Q: What surface of the Bdellovibrio serine protease spb1 does this minibinder cover?

Target: MQRLSTLTLLTLWASLSWALPTFDGNDVTSQKEYKFSTTDKEATVLIFISAKCPCSASHEPLLKNLSTEFKDMQFVGVHSNSDETAEETQRHFAEAQLPFPVIQDRKSKLANELGALKTPHAFVFNKKGEMVYHGGVTDSHVGPSAKKFFLKEVLEDIHAGKAPRHKEGRALGCYIQREDS

Starting binder: SYLDKTDDELYDMIRRNPEAKRKYDEYYAYLRRNASDFDPRDPNFDANIERVALEFVAWLRFWAR

This is the structural model for those sequences.
């Protein structure tokens, strides 16, 4: 008798957690090649950000503060919007002067791999390279108006050696535009 | 300070500054085209976008001194 359970088992495998990808791309300000991979830091924080999205821009001061507070963590900005020119992007981030690199995500490869849809959108990986959080930075489209600080709380927990209190959250912001959009 | 103002109060502040008004119009149009979290079928669709655009421009004006 053929067992139907074999096909059922193949369709019931658990959803896999995303692992920290290896990636390289140009730093959008210096135009120097930046290689991104695993690190001995306590966590890696990938943040999808835009040169033109006001939601993204209004969170830049908070992201700067987090990166300087949590020096035991690697912060990397990711620029994936296809509707922003290299010149616009360089100009914005040269002015912003974030204390972490912002890398160009060619053809939105990293955004597609991680399922990033919005700016700002955060993805946090632990020391083992396992994703422990994906979601918004705050509960607001406008950073200074925020009342809940999701990313900050996740990083506080990791820094304290605790399991993050948030595993996922709603990302508020603008869509990452793809070439065919 | 802008956190305790109504939308009408914020708009009045912004429209009295031509640069702030141009930024508001630019960001309103950008958010309306690109913001992910507003449902076009929501009766508050445009009001929700307006609130975000007003807050952002009011915040920039407050900090750009």
């Amino acid at each position: 008798m053929q067992r139907l359970s074999t096909l059922t088992l193949l369709t019931l495998w658990a959803s896999l957690s995303w692992a920290l990808p290896t990636f390289d791309g140009n730093d959008v300000t210096s135009q120097k090649e930046y290689k991104f991979s695993t690190t001995d830091k306590e966590a890696t924080v990938l943040i999808f950000i835009s040169a033109k999205c006001p939601c993204s821009a209004s969170h830049e001061p908070l992201l700067k503060n987090l990166s300087t507070e949590f020096k035991d963590m690697q912060f990397v900005g990711v620029h994936s919007n296809s509707d922003e020119t290299a010149e616009e992007t360089q100009r914005h981030f040269a002015e912003a002067q974030l204390p972490f690199p912002v890398i160009q995500d060619r053809k939105s490869k990293l955004a597609n791999e991680l399922g990033a849809l919005k700016t700002p959108h955060a993805f946090v990986f632990n020391k083992k390279g396992e994703m422990v959080y994906h979601g918004g930075v705050t509960d607001s489209h406008v950073g200074p108006s925020a009342k809940k600080f999701f990313l900050k709380e996740v990083l506080e927990d990791i820094h304290a050696g605790k399991a993050p209190r948030h595993k996922e959250g709603r990302a508020l912001g603008c869509y990452i535009q793809r070439e065919d959009s | 300070s802008y956190l305790d103002k109504t939308d009408d109060e914020l708009y009045d502040m912004i429209r009295r500054n031509p640069e702030a008004k141009r930024k508001y119009d630019e960001y309103y149009a950008y958010l309306r085209r690109n913001a992910s979290d507003f449902d076009p079928r929501d009766p508050n669709f445009d009001a929700n976008i307006e609130r975000v655009a007003l807050e952002f421009v009011a915040w920039l004006r407050f900090w750009a001194r």

A: It covers the target's helical patch from P54 to P61, the stretch from H141 to S145, and loops carrying K118 and R170 through Y175. All structures and outcomes here are predictions, untested by experiment.

Q: What's L31Y/F38M likely to do to binding?

A: Likely diminish it. The binder's L31, in helix 2, rests on target P54, and its loop residue F38 on target H141. The variant has no reliable placement, so neither mutation can be singled out.

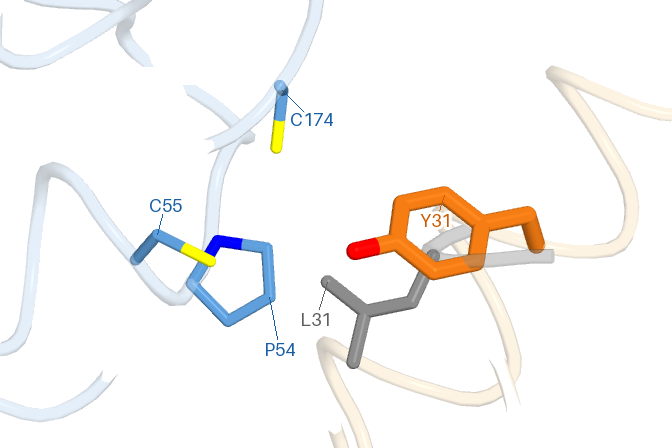
L31Y near target P54, C55 and C174, with the old side chain gray, the new one orange and target residues blue. Dashes in these pictures mark polar contacts in a single prediction; the description keeps to bonds found in a majority of the models.

Q: Does the F38L variant bind more tightly than the running best?

A: No, it is predicted to bind less tightly. Its pose is uncertain, but leucine may be a poor substitute for a flat aromatic ring against target H141.

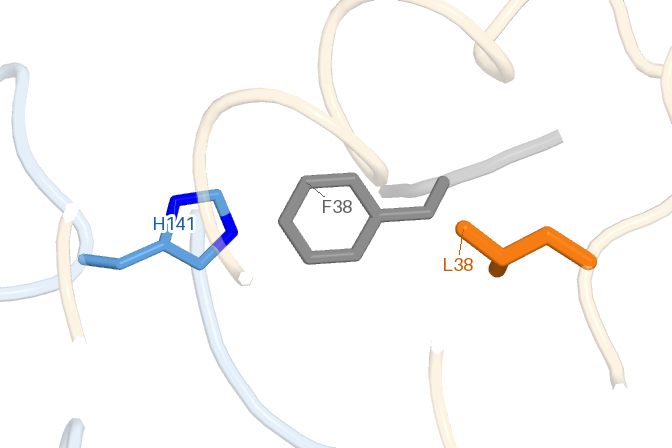
F38L laid onto the earlier pose, beside target H141.

Q: Could Y30F/D37Y give the binder a tighter hold?

A: No, a far looser hold is expected, with no dependable pose. Binder Y30 lies against target K52, C53, P54 and C174, while binder D37 forms salt bridges with target K118 and R170. Losing that charge is a plausible cause, though Y30 also loses its hydroxyl.

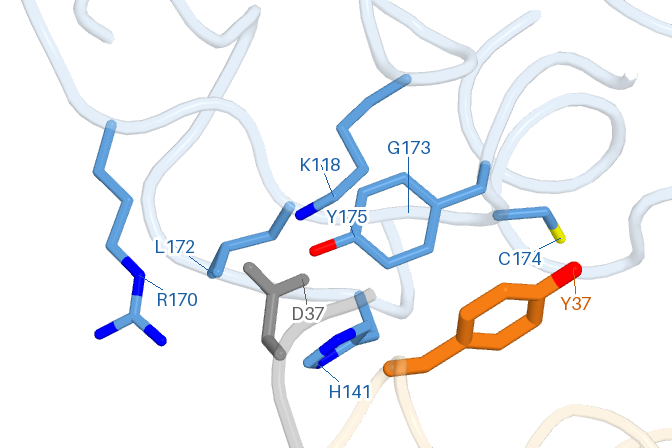
D37Y among target K118, H141, R170 and L172.

Q: Can I order E55S without worrying about losing binding?

A: Yes, predicted binding improves, and this becomes the running best. In helix 3, serine keeps glutamate's contact with target V142 but drops its hydrogen bond to S145. Target H141 gains a backbone hydrogen bond from binder S36 and loses touch with binder D37, so the benefit may come from the loop resettling.

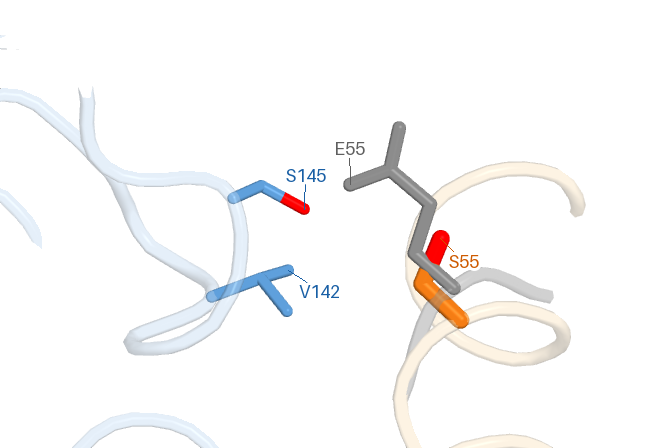
E55S beside target V142 and S145.

Q: Is the D37F/F56L variant worse at binding than the running best?

A: Yes, far worse in the prediction. Binder F56 touches target P54, C55, S58, H141 and V142, and the variant cannot be placed with confidence. Phenylalanine at 37 cannot form salt bridges with target K118 and R170, a possible cause, but this step doesn't separate the mutations.

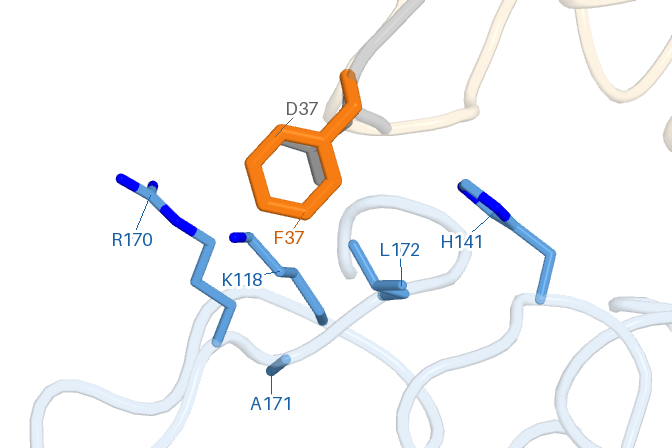
D37F near target K118, R170 and L172.

Q: Characterise the binding outcome of L31Y/S36P.

A: Severely impaired binding is predicted, without a trustworthy pose. Binder S36 makes backbone hydrogen bonds with target H141 and G173, which rigid proline, lacking an amide hydrogen, could disrupt. Tyrosine at 31 might also crowd target P54.

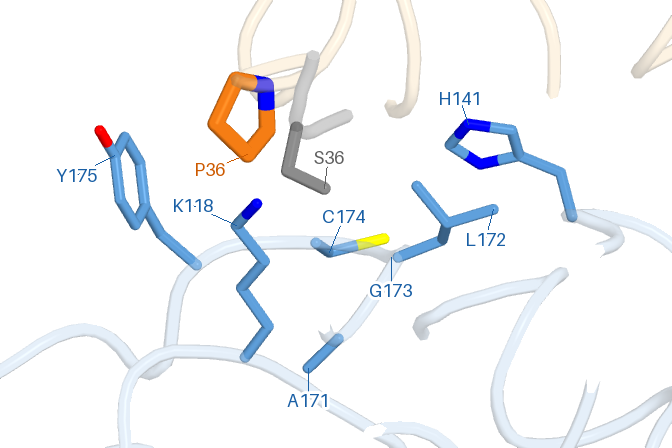
S36P near target H141, G173 and Y175.

Q: What's L31M/N34Q likely to do to binding?

A: Likely diminish it. Binder M31 keeps target P54 and adds C55 and C174, while binder Q34 preserves the hydrogen bonds to target Y175 and Q177. Binder S36 loses its bond to target H141, however, so a shifted loop may outweigh the extra packing.

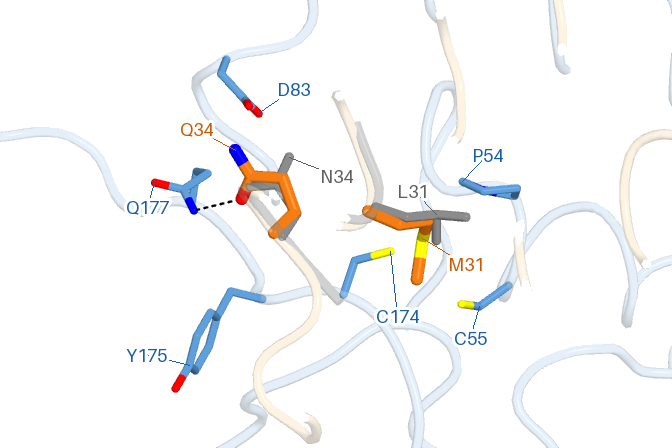
L31M/N34Q with target P54, C55, C174, Y175 and Q177.

Q: Does the F56L variant bind more tightly than the running best?

A: Yes, far more tightly as modelled, and it joins E55S in the running best. Leucine keeps only target P54 and V142, while binder V52 now meets target H141 and the backbone of binder D37 bonds to target Y175. The smaller side chain may let the binder seat better. This also points to D37F as the trouble in the earlier pair.

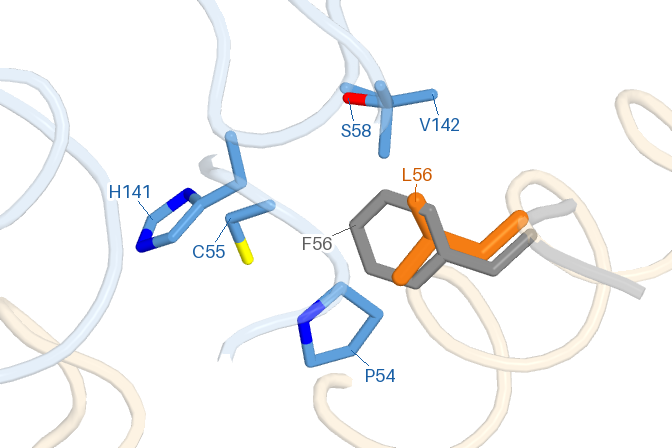
F56L among target P54, C55, S58, H141 and V142.

Q: Could N34H tighten the hold on the target?

A: No, the computed hold is much looser. Histidine keeps the backbone bond to target Y175 and adds contact with C174, but binder S36 and D37 lose their backbone bonds to target H141 and Y175. A ring at the end of helix 2 may displace the adjoining loop.

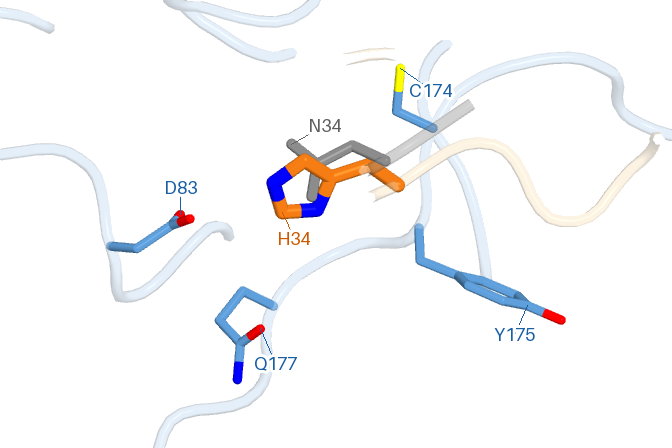
N34H near target C174, Y175 and Q177.

Q: Can I order N34H/A64G without risking binding?

A: No, binding likely drops sharply. Binder position 64 has no lasting target contact as either residue. The loop loses the same bonds as with N34H alone, plus the backbone pairing of binder S36 with target G173.

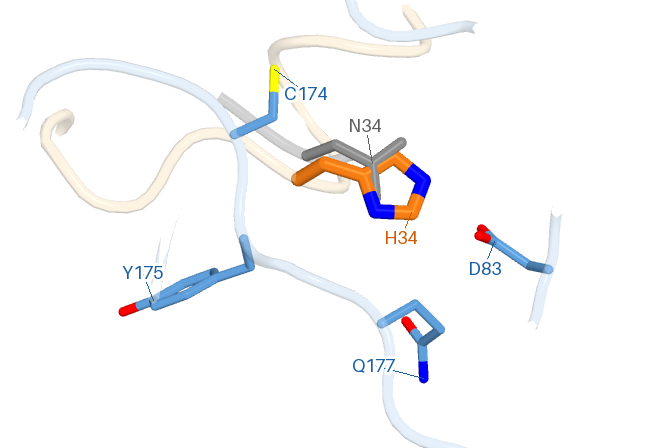
N34H with target D83, C174, Y175 and Q177.

Q: Is the N34H/S55E variant worse at binding than the running best?

A: Yes, it is predicted to be much worse. Binder E55 regains its bond to target S145, but binder L31 leaves target P54, and binder S36 leaves target K118 and H141. Histidine, again against target C174, is the likelier cause given its effect alone.

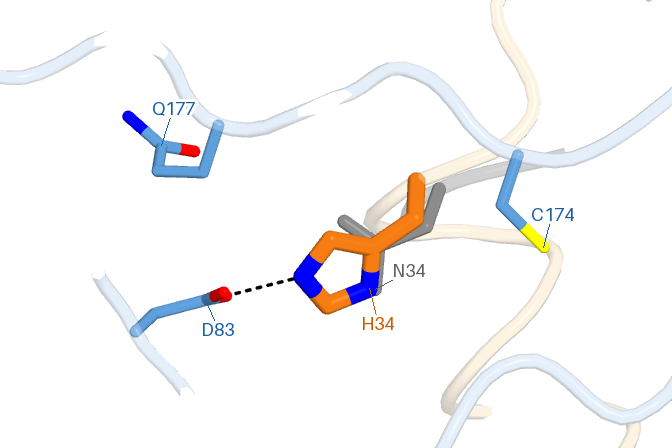
N34H beside target D83, C174 and Q177.

Q: Characterise the binding outcome of A35L.

A: Impaired binding is expected. This loop alanine only grazes target G173, C174 and Y175, whereas leucine presses on H141 and G173. Binder S36 and D37 lose their backbone bonds to target H141 and Y175, suggesting that the bulk shifts the loop.

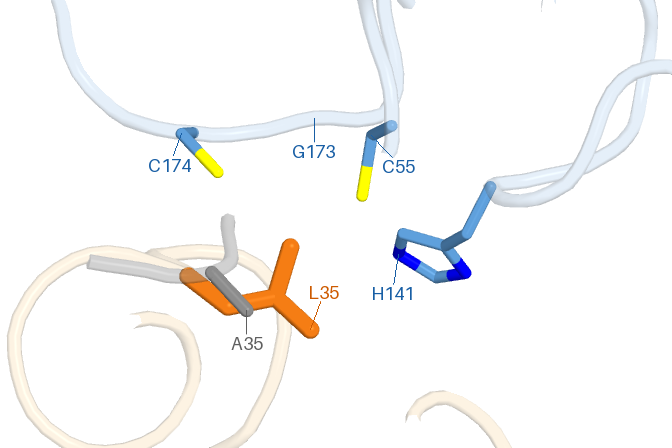
A35L near target H141, G173 and C174.

Q: What's D37E likely to do to binding?

A: Likely diminish it greatly. Glutamate keeps the salt bridges to target K118 and R170, but the backbone bond to Y175 goes, as does binder W59's contact with target A57. Charge alone seems insufficient, and aspartate's shorter reach may hold the loop at a better distance.

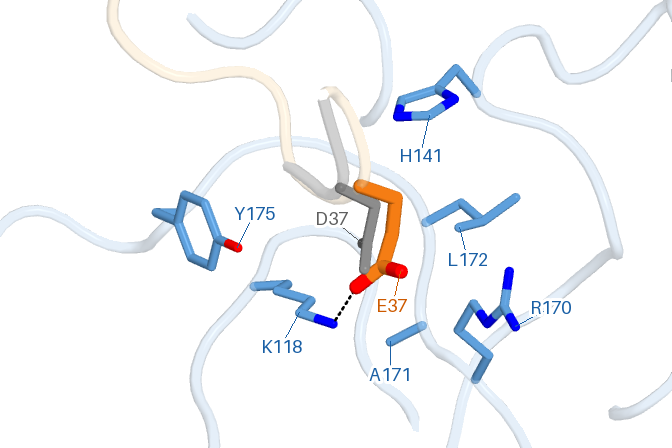
D37E with target K118, R170, L172 and Y175.

Q: Does the S36D/L56M variant bind more tightly than the running best?

A: No, far less tightly by prediction. Binder D36 gains a salt bridge to target K118 but gives up serine's bonds to H141 and G173. Binder M56 keeps target P54 without V142, and the binder's Y30 and L31 lose some packing. Either mutation could be responsible.

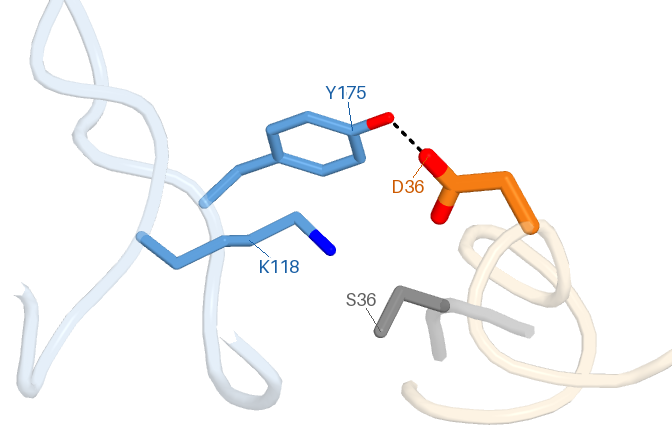
S36D near target K118 and Y175, with the old binder laid onto the new pose.

Q: Could N48Q/S55E give the binder a tighter hold?

A: Yes, a tighter hold is predicted, and both are carried forward. Binder E55 again bonds to target S145, which also regains contact with binder Y2 and L3. Position 48 makes no persistent target contact before or after. Since serine wins at 55 in the earlier step, the preference may depend on L56 or Q48, or Q48 may help indirectly. The contacts don't settle it.

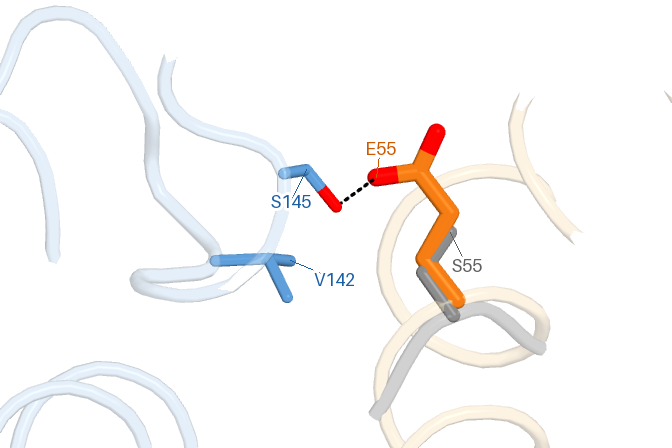
S55E beside target V142 and S145.

Q: Can I order Y27M without worrying about losing binding?

A: No, binding likely drops. Methionine still touches target P54, but binder S36 and D37 lose their backbone bonds to target H141 and Y175. Aromatic rings stack well on proline, so tyrosine may steady helix 2 and the loop beyond it.

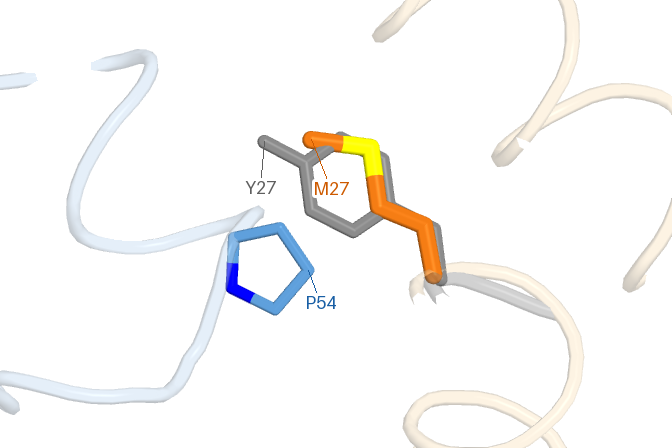
Y27M beside target P54.

Q: Is the N34V variant worse at binding than the running best?

A: Yes, far worse as computed, with no clear pose. Binder N34 pairs its backbone with that of target Y175. Valine branches close to the backbone and may resist the shape asparagine adopts at this helix end.

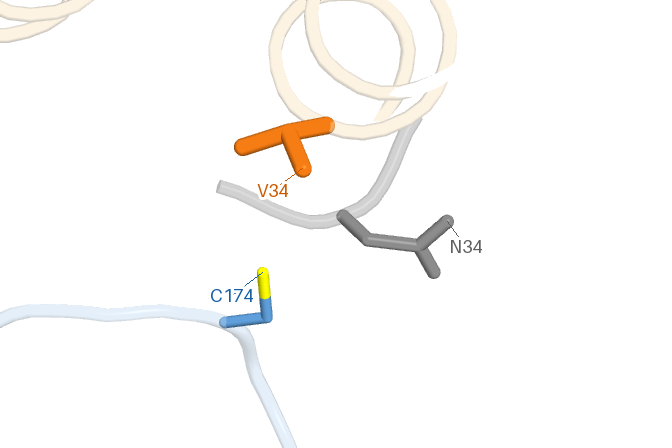
N34V laid onto the earlier pose, beside target C174.

Q: Which design is best overall?

A: The one carrying N48Q/F56L, with position 55 back to glutamate. It is predicted to bind far better than the start, with a confidently modelled interface.

Final binder: SYLDKTDDELYDMIRRNPEAKRKYDEYYAYLRRNASDFDPRDPNFDAQIERVALELVAWLRFWAR

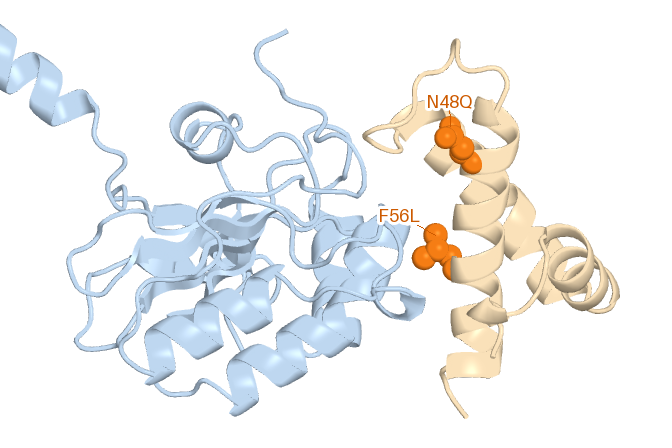
The final complex, with the target pale blue, the binder pale orange and the N48Q/F56L side chains as orange spheres.

Q: What does this target want from a binder?

A: The predictions favor a closely fitted loop region: binder N34 pairing with target Y175, a small A35, binder S36 bonding to target H141 and G173, and binder D37 bridging target K118 and R170. Target H141 also takes the binder's aromatic F38 and aliphatic V52.

Around target P54, they favor the binder's aromatic Y27 and Y30 with leucines at 31 and 56. Binder W59 covers target S58, P61 and P144, though no step tests it. Binder E55 meets target V142 and S145, with serine a context-dependent alternative.

They disfavor larger or branched residues at 34 and 35, a longer acid at 37, and replacing the rings at 27 and 38. Variants replacing S36 or removing the charge at 37 also fare badly, though only in paired mutations. Added contacts tend not to pay when the loop's backbone hydrogen bonds are lost.